# A nanobody against a helical face of an ABM domain

A tryptophan sits one helical turn from a glutamate on the target, an ABM domain-containing protein from Chloroflexota. Together with a neighboring helix, they form part of the site for a 122-residue nanobody. All structures and binding effects here are computed, not measured, and may be mistaken.

Target sequence: MPIYKTARFQVREDAIEIAKVAIETFVATVKAKEPKTLYYTSWQERDGPSRFLHHFAFEDEVAEQFHRETEWVQEFVSILYPTLVSDGVEFIDYIAVATTQR

Starting nanobody: EVQLQASGGGFVQPGGSLRLSCAASGSTKLPSVVGWFRQAPGKEREFVSAIFGLLLGGSYYADSVKGRFTISRDNSKNTVYLQMNSLRAEDTATYYCAPVGAYFNPDNPDYWGQGTQVTVSS

Here is the predicted structure of the unmutated complex.
């Protein structure tokens, strides 16, 4: 059963550009190396550019565990977490209701 | 707690080139992300460039050095390099390498080694 999650966070104003570079390279790495991560999308708020929403999904719990244990996730966390203005990243799990995605 | 050691500084004329090296002491591995920083006399330390580690091939440059400086990483030598071309007088500074977290917490002395002096002058 797919696992659907969001991660919401806010970076320091002086860290927006370095965080975006890290996010871009991380998402490219996930795309190349995690075939059972169904998608991983990063959104930056248009009117609050220090705030970000990641929306992602795993094929199952095994795929989620694999993602959490990779070296590239650990590397991304080590870059991102020092950029945050407050404590941590808010993770929320979801149940899919409907989508227009093909 | 890894202090990184920058080396390879020296005197050079404007328009010249230098290559700096960044290594960890002993058998310690370099951090996943390494940054270069510099501090001119009487000025605050500033970010120069960063290279992402084993899985990320990305690099990032401050606007003042784009197109002149190139950061690279040699995993077989556990070393990061900063190739500095087209040097200008305003590049004169002590250069440091550190984990990129030093950008966000620069007052923590554990990040900073001795650095290496680059002097660009006629």
């Amino acid at each position: 059963m797919p696992i659907y999650k969001t991660a919401r966070f806010q970076v320091r104003e002086d860290a927006i550009e370095i965080a975006k570079v890290a996010i871009e390279t991380f998402v490219a790495t996930v795309k190349a190396k995690e075939p059972k991560t169904l998608y991983y999308t990063s959104w930056q708020e248009r009117d609050g550019p220090s705030r970000f929403l990641h929306h992602f999904a795993f094929e199952d719990e095994v795929a989620e565990q694999f993602h959490r244990e990779t070296e590239w996730v650990q590397e991304f966390v080590s870059i991102l977490y020092p950029t945050l203005v407050s404590d941590g990243v808010e993770f929320i799990d979801y149940i899919a209701v409907a989508t227009t995605q093909r | 707690e890894v202090q990184l050691q920058a080396s390879g500084g020296g005197f050079v004329q404007p328009g010249g080139s230098l290559r700096l090296s960044c290594a960890a002491s002993g058998s310690t591995k370099l951090p996943s992300v390494v940054g270069w920083f510099r501090q001119a006399p009487g000025k605050e330390r500033e970010f120069v460039s960063a290279i992402f580690g084993l899985l990320l091939g990305g690099s990032y440059y401050a606007d003042s050095v784009k197109g002149r400086f190139t950061i690279s990483r040699d995993n077989s030598k556990n070393t990061v390099y900063l190739q500095m071309n087209s040097l200008r007088a305003e590049d004169t500074a002590t250069y440091y390498c550190a984990p990129v977290g030093a950008y966000f917490n620069p007052d923590n002395p554990d990040y900073w080694g001795q650095g290496t002096q680059v002097t660009v002058s006629s």

Numbering runs sequentially along each chain, without an antibody scheme. Substitutions are always in the binder, and each variant is compared with the parent, the best design so far.

## CDR2 and CDR3 across the helices

G53→R + L55→H changes a glycine whose backbone hydrogen-bonds to target E75 and a leucine resting on target W72. The variant is predicted to reduce affinity. No reliable pose emerges, so any crowding by arginine or loss of hydrophobic contact is conjecture.

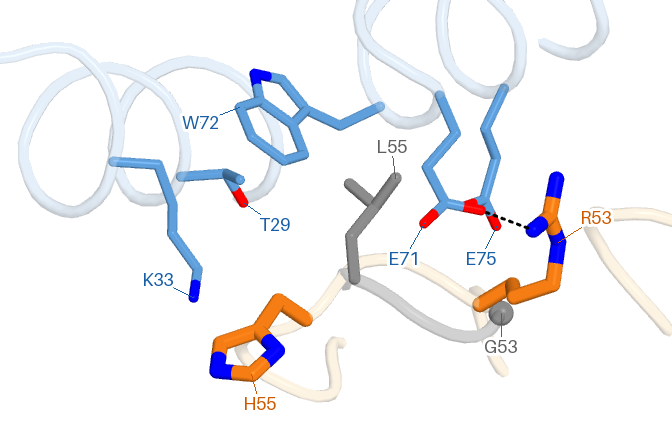
G53→R + L55→H near target W72 and E75, with old side chains gray, new ones orange and target residues blue. Each close-up shows one of several predicted models, with close polar atoms joined by dashes; the description keeps to bonds found in a majority of the models.

F52→L + G53→R + L56→F alters the same glycine, the ring lying on target V21, A22, T25 and I79, and the leucine against target T29. The binder is predicted to bind less avidly. Its placement is again uncertain; arginine at 53 is common to both variants but is not tested alone.

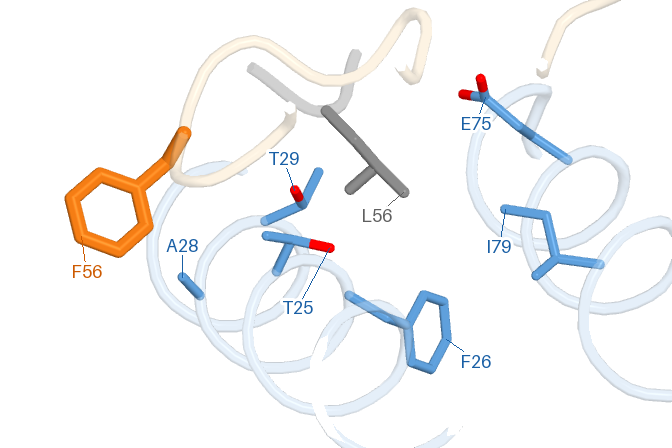
L56→F near target T25 and T29, with the variant laid onto the parent's pose.

L56→I + Y103→L replaces the leucine on target T29 and a tyrosine hydrogen-bonded to the backbone of target D14. Binding is expected to increase, and this becomes the parent. I56 keeps the T29 contact and adds a backbone hydrogen bond to it, L103 only grazes target I18, and binder L54 gains contact with W72. A better-seated CDR2 may explain the gain, though neither substitution can claim it alone.

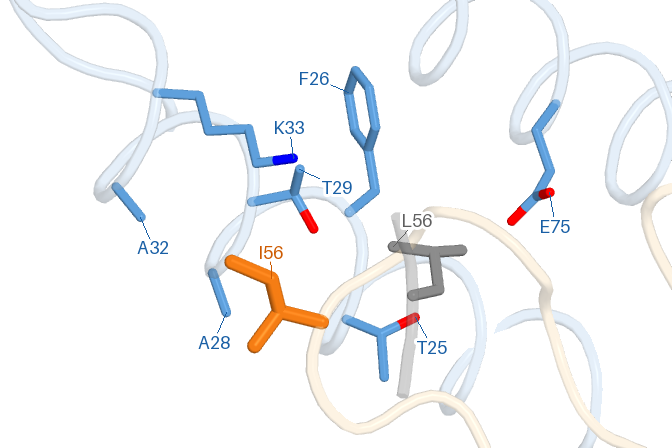
L56→I beside target T25, T29 and A32.

In this parent, L55 nestles among target T25, F26, W72, E75 and F76, with a backbone hydrogen bond to E75. L55→A + S59→G + F104→W changes it, a serine skimming target V21, and the ring on target R12, I18, P82 and T83. Predicted binding falls far short of the parent's. The complex is unresolved, but alanine plausibly leaves the leucine's niche underfilled.

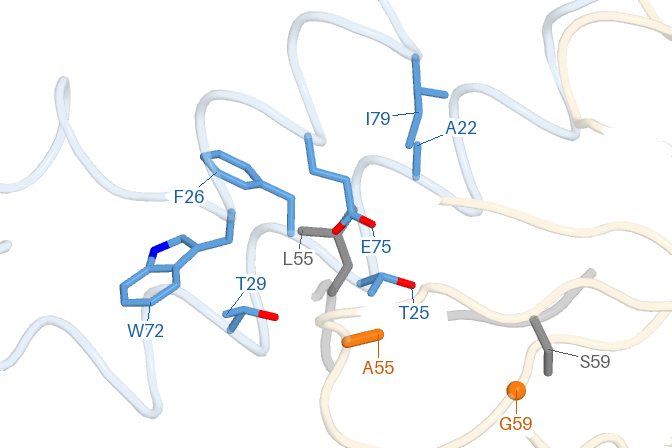
L55→A + S59→G, with target T25, F26, W72 and E75.

G53→F + F104→E is built on the same parent, replacing the glycine bonded to E75 and that same CDR3 ring. It is modelled as a much weaker binder, with no dependable pose. Bulk at 53 or a charge on the largely nonpolar surface around target P82 could be responsible.

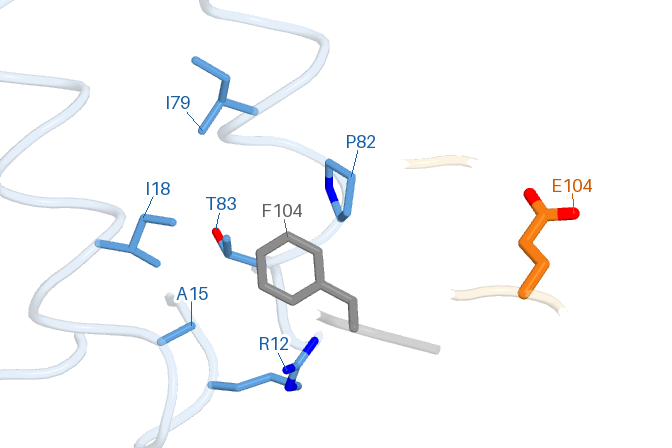
F104→E near target R12, I18, P82 and T83, overlaid on the parent's pose.

## Around target W72 and E75

Binder L54 lies against target E71, W72 and E75, and its backbone also bonds to E75. L54→F + L55→E changes both it and the enclosed leucine next door. Computed binding strength is far lower. No pose is trustworthy, though a carboxylate among aromatic rings and beside E75 would likely be costly.

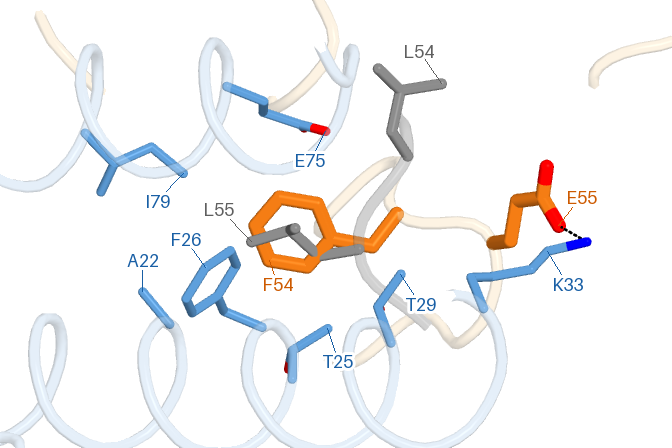
L54→F + L55→E near target T25, F26 and E75.

S32→N + L54→K replaces that same L54 and the CDR1 serine hydrogen-bonded to E75. It is predicted to reduce affinity sharply. Lysine might seem suited to the nearby glutamates, but the model settles on no binding mode that supports this.

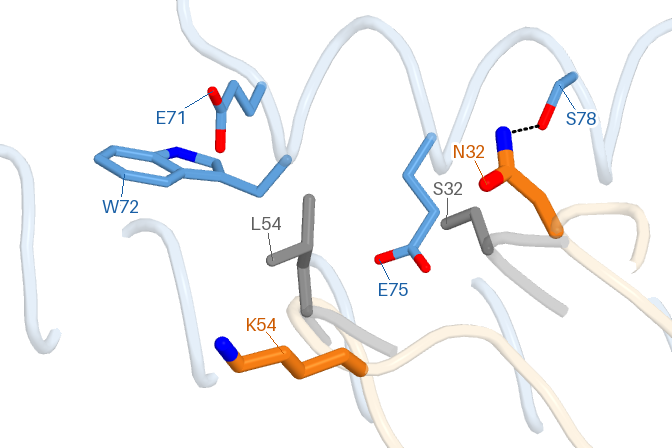
S32→N + L54→K near target E71, W72 and E75.

With I56→T + G58→R + L103→K, the isoleucine on T29 changes, along with residues brushing target T25 and I18, respectively. The binder is expected to bind far less avidly. Without a credible pose, the lost hydrophobic surface cannot be separated from the added positive charges.

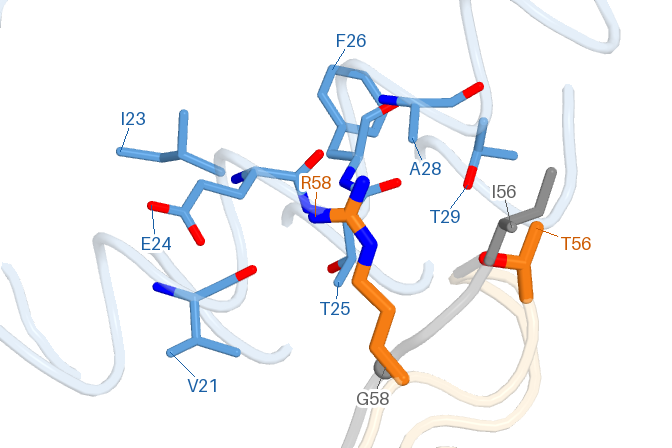
I56→T + G58→R near target T25 and T29, superposed on the parent's pose.

G53→Y + L55→S alters two residues whose backbones bond to E75, including the leucine reaching target F26 and F76. Binding is expected to drop steeply. The geometry stays undefined, but serine, like alanine, is probably too small for that niche.

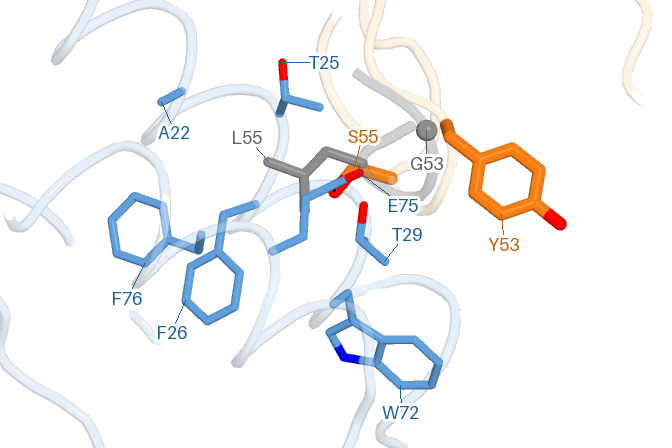
G53→Y + L55→S near target F26, W72, E75 and F76.

## The patch between target V21 and I79, and its neighbors

F52→W + S59→T changes the ring on target V21, A22 and I79 and the serine at the edge of V21. The variant is predicted to outperform the parent and takes its place. W52 contacts I18, A22 and I79 and hydrogen-bonds to target T25, while T59 remains peripheral. The indole's reach and polar NH may help in this setting, although the threonine could contribute too.

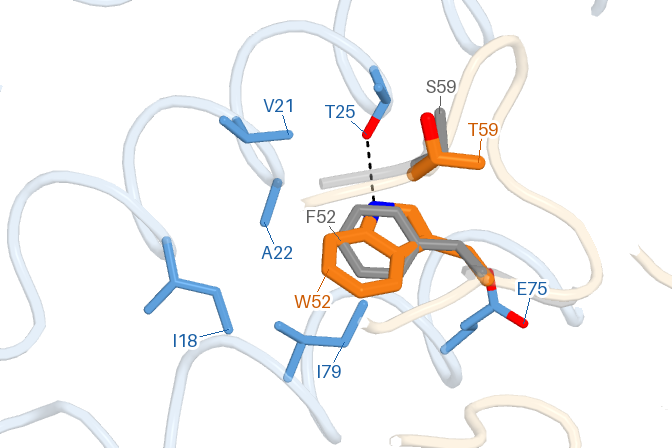
F52→W + S59→T among target I18, V21, A22, T25 and I79.

L54→F + L55→F enlarges both leucines flanking target W72. It is modelled as a much weaker binder. F54 keeps the old contacts and F55 extends to A22 and I79; elsewhere, binder F104 gains target A15 and binder Y60 loses target E17. These contacts do not explain so large a loss, though the rings may strain the fit.

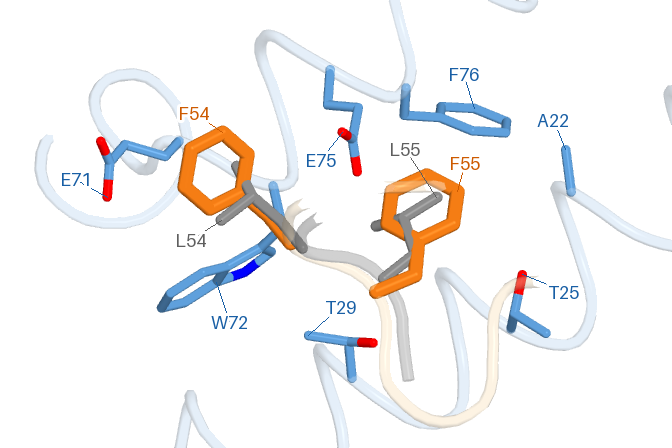
L54→F + L55→F around target T25, W72, E75 and F76.

W52→F + I56→V + T59→S replaces the indole bonded to T25, the isoleucine on T29 and the threonine skimming V21. Predicted binding strength is far lower. F52 still covers the hydrophobic patch but lacks the hydrogen bond, V56 retains its T29 contacts, and S59 drifts off the target. Binder L55 loses F76, hinting at a loop seated less deeply.

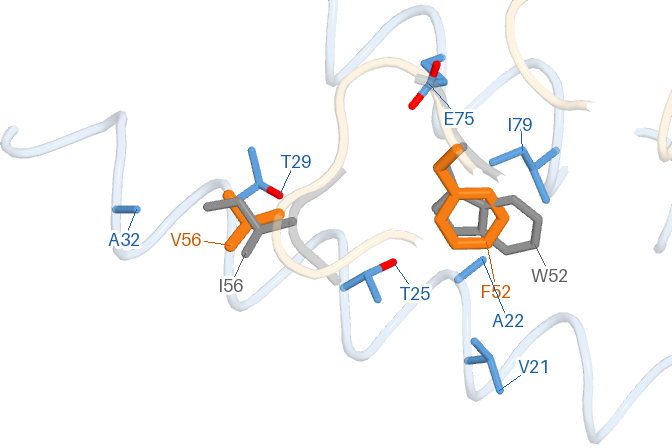
W52→F + I56→V near target V21, T25, T29 and I79.

S32→R + L54→I + I56→F changes two partners of E75 and the residue bonded to T29. It is predicted to reduce affinity greatly. R32 bonds to the E71 backbone instead, I54 has no lasting contact, and F56 merely brushes T25 and T29. L55 again loses F76, so the loop seems to loosen on both sides.

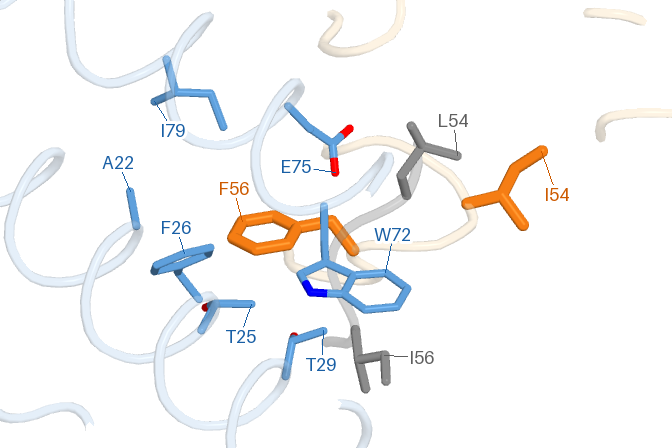
L54→I + I56→F near target T25, T29, W72 and E75, with the parent laid onto the new pose.

With W52→F + I56→A + L103→F, the indole between the helices, the T29 contact and the leucine grazing I18 all change. The binder is predicted to bind much less avidly. No convincing complex forms; alanine may offer T29 too little surface, but its effect is not isolated.

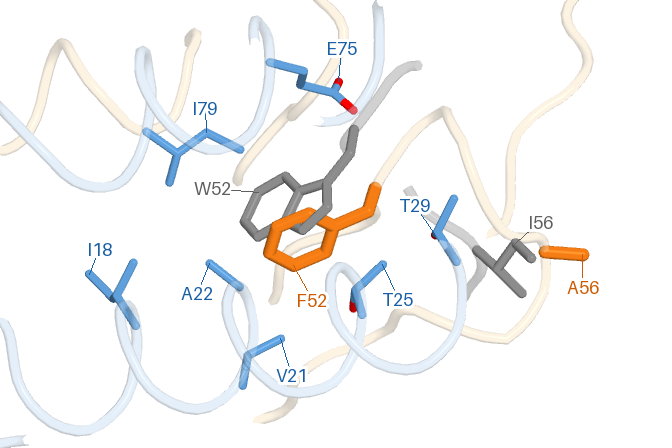
W52→F + I56→A near target A22, T25, T29 and I79.

W52→L + G53→K replaces the indole spanning I18, A22 and I79 and the glycine bonded to E75. Binding is expected to decrease substantially. K53 preserves the backbone bond, but L52 reaches only I79, while binder Y60 and F104 lose target E17 and R12. Leucine probably covers too little of the patch, and lysine gains no salt bridge.

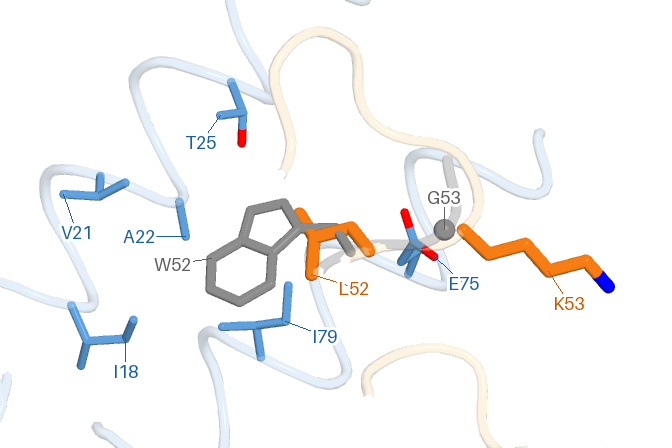
W52→L + G53→K near target A22, T25, E75 and I79.

## The CDR2 tip and the flanking loops

L55→T + I56→W changes the leucine among the target's aromatic rings and the isoleucine on T29. The variant is predicted to underperform the parent by a wide margin. Its docking is uncertain, but the loss agrees with every other variant that replaces L55.

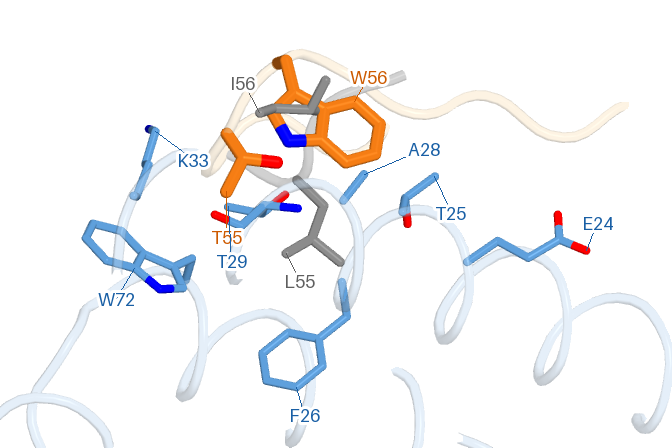
L55→T + I56→W near target F26, T29 and W72, laid onto the parent's pose.

S32→D + L54→F replaces the serine bonded to E75 and the leucine along E71 and W72. It is modelled as a far weaker binder. D32 hardly meets E75, F54 keeps the leucine's contacts, and L55 loses F76. Exchanging a hydrogen-bond donor for a like charge beside the glutamate is a plausible cause, though F54 also appears in earlier weakened variants.

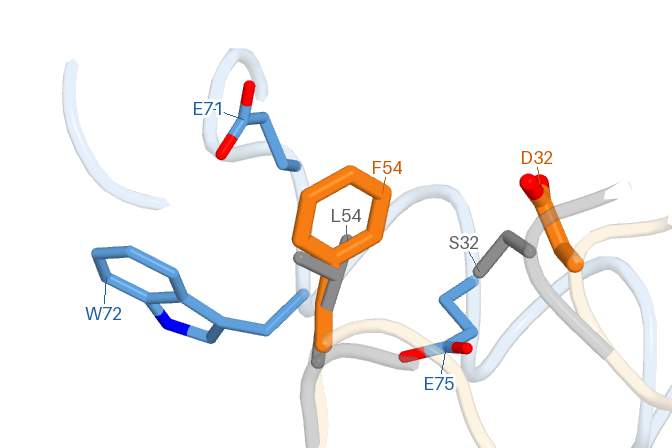
S32→D + L54→F beside target E71, W72 and E75.

W52→F + V100→I + F104→Y changes the indole bonded to T25, a valine with no persistent target contact, and the ring on R12, P82 and T83. Predicted binding strength is higher, and the variant becomes the parent. F52 lies on V21, A22 and I79, and I100 stays off the target. Y104 keeps P82 and T83 and hydrogen-bonds to the I79 backbone. That bond may help, as could internal packing by I100; evidently tryptophan at 52 is not required.

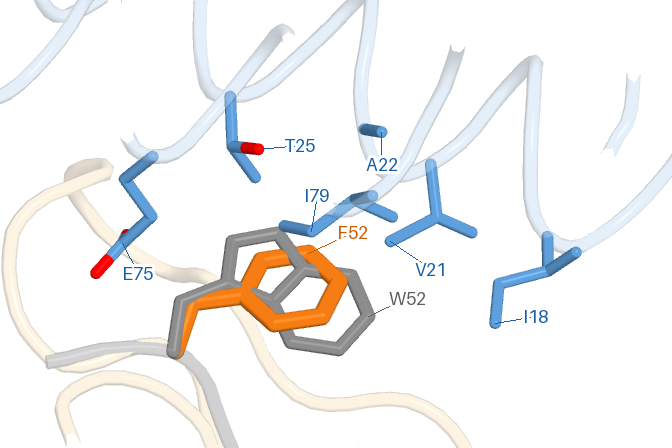
W52→F among target V21, A22, T25 and I79.

S32→K + L54→I again replaces the serine bonded to E75 and the leucine against E71 and W72. It is predicted to reduce affinity markedly. K32 only skims E75 and S78, and I54 retains just its backbone bond. Binder V33 loses E75, and L55 loses T25 and F26. Both variants with I54 shed its packing, suggesting that branching close to the backbone fits poorly here.

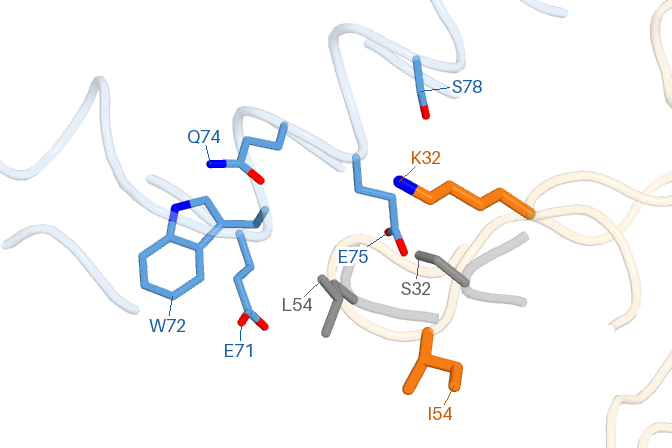
S32→K + L54→I near target E71, W72, E75 and S78.

## What the target favors

The best design carries L56→I + S59→T + V100→I + Y103→L + F104→Y, with position 52 back at phenylalanine. It is predicted to bind far better than the start, with a confidently modelled interface.

Final nanobody: EVQLQASGGGFVQPGGSLRLSCAASGSTKLPSVVGWFRQAPGKEREFVSAIFGLLIGGTYYADSVKGRFTISRDNSKNTVYLQMNSLRAEDTATYYCAPIGALYNPDNPDYWGQGTQVTVSS

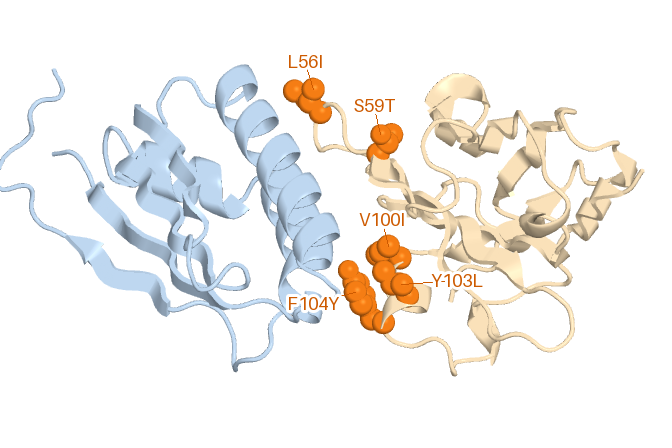
The final complex, with the target pale blue, the binder pale orange and side chains that differ from the start as orange spheres.

The predictions favor a binder that surrounds target E75 with hydrogen bonds, from the S32 side chain and the backbones of G53, L54 and L55. They favor leucine at 54 against W72, leucine at 55 among T25, F26, W72 and F76, and isoleucine at 56 on T29. Position 52 suits an aromatic ring over A22 and I79, either phenylalanine or tryptophan depending on the other substitutions. Tyrosine at 104 pairs packing on P82 and T83 with a bond to the I79 backbone, while V33 rests on E75 and I79, and Y60 on E17, I18 and V21.

The predictions disfavor side chains at 53, longer or charged residues at 32, and aromatic, polar or smaller replacements for the two leucines. Positive charges aimed near E75 bring no modelled benefit. Because every variant combines substitutions, these preferences are inferred from recurring patterns.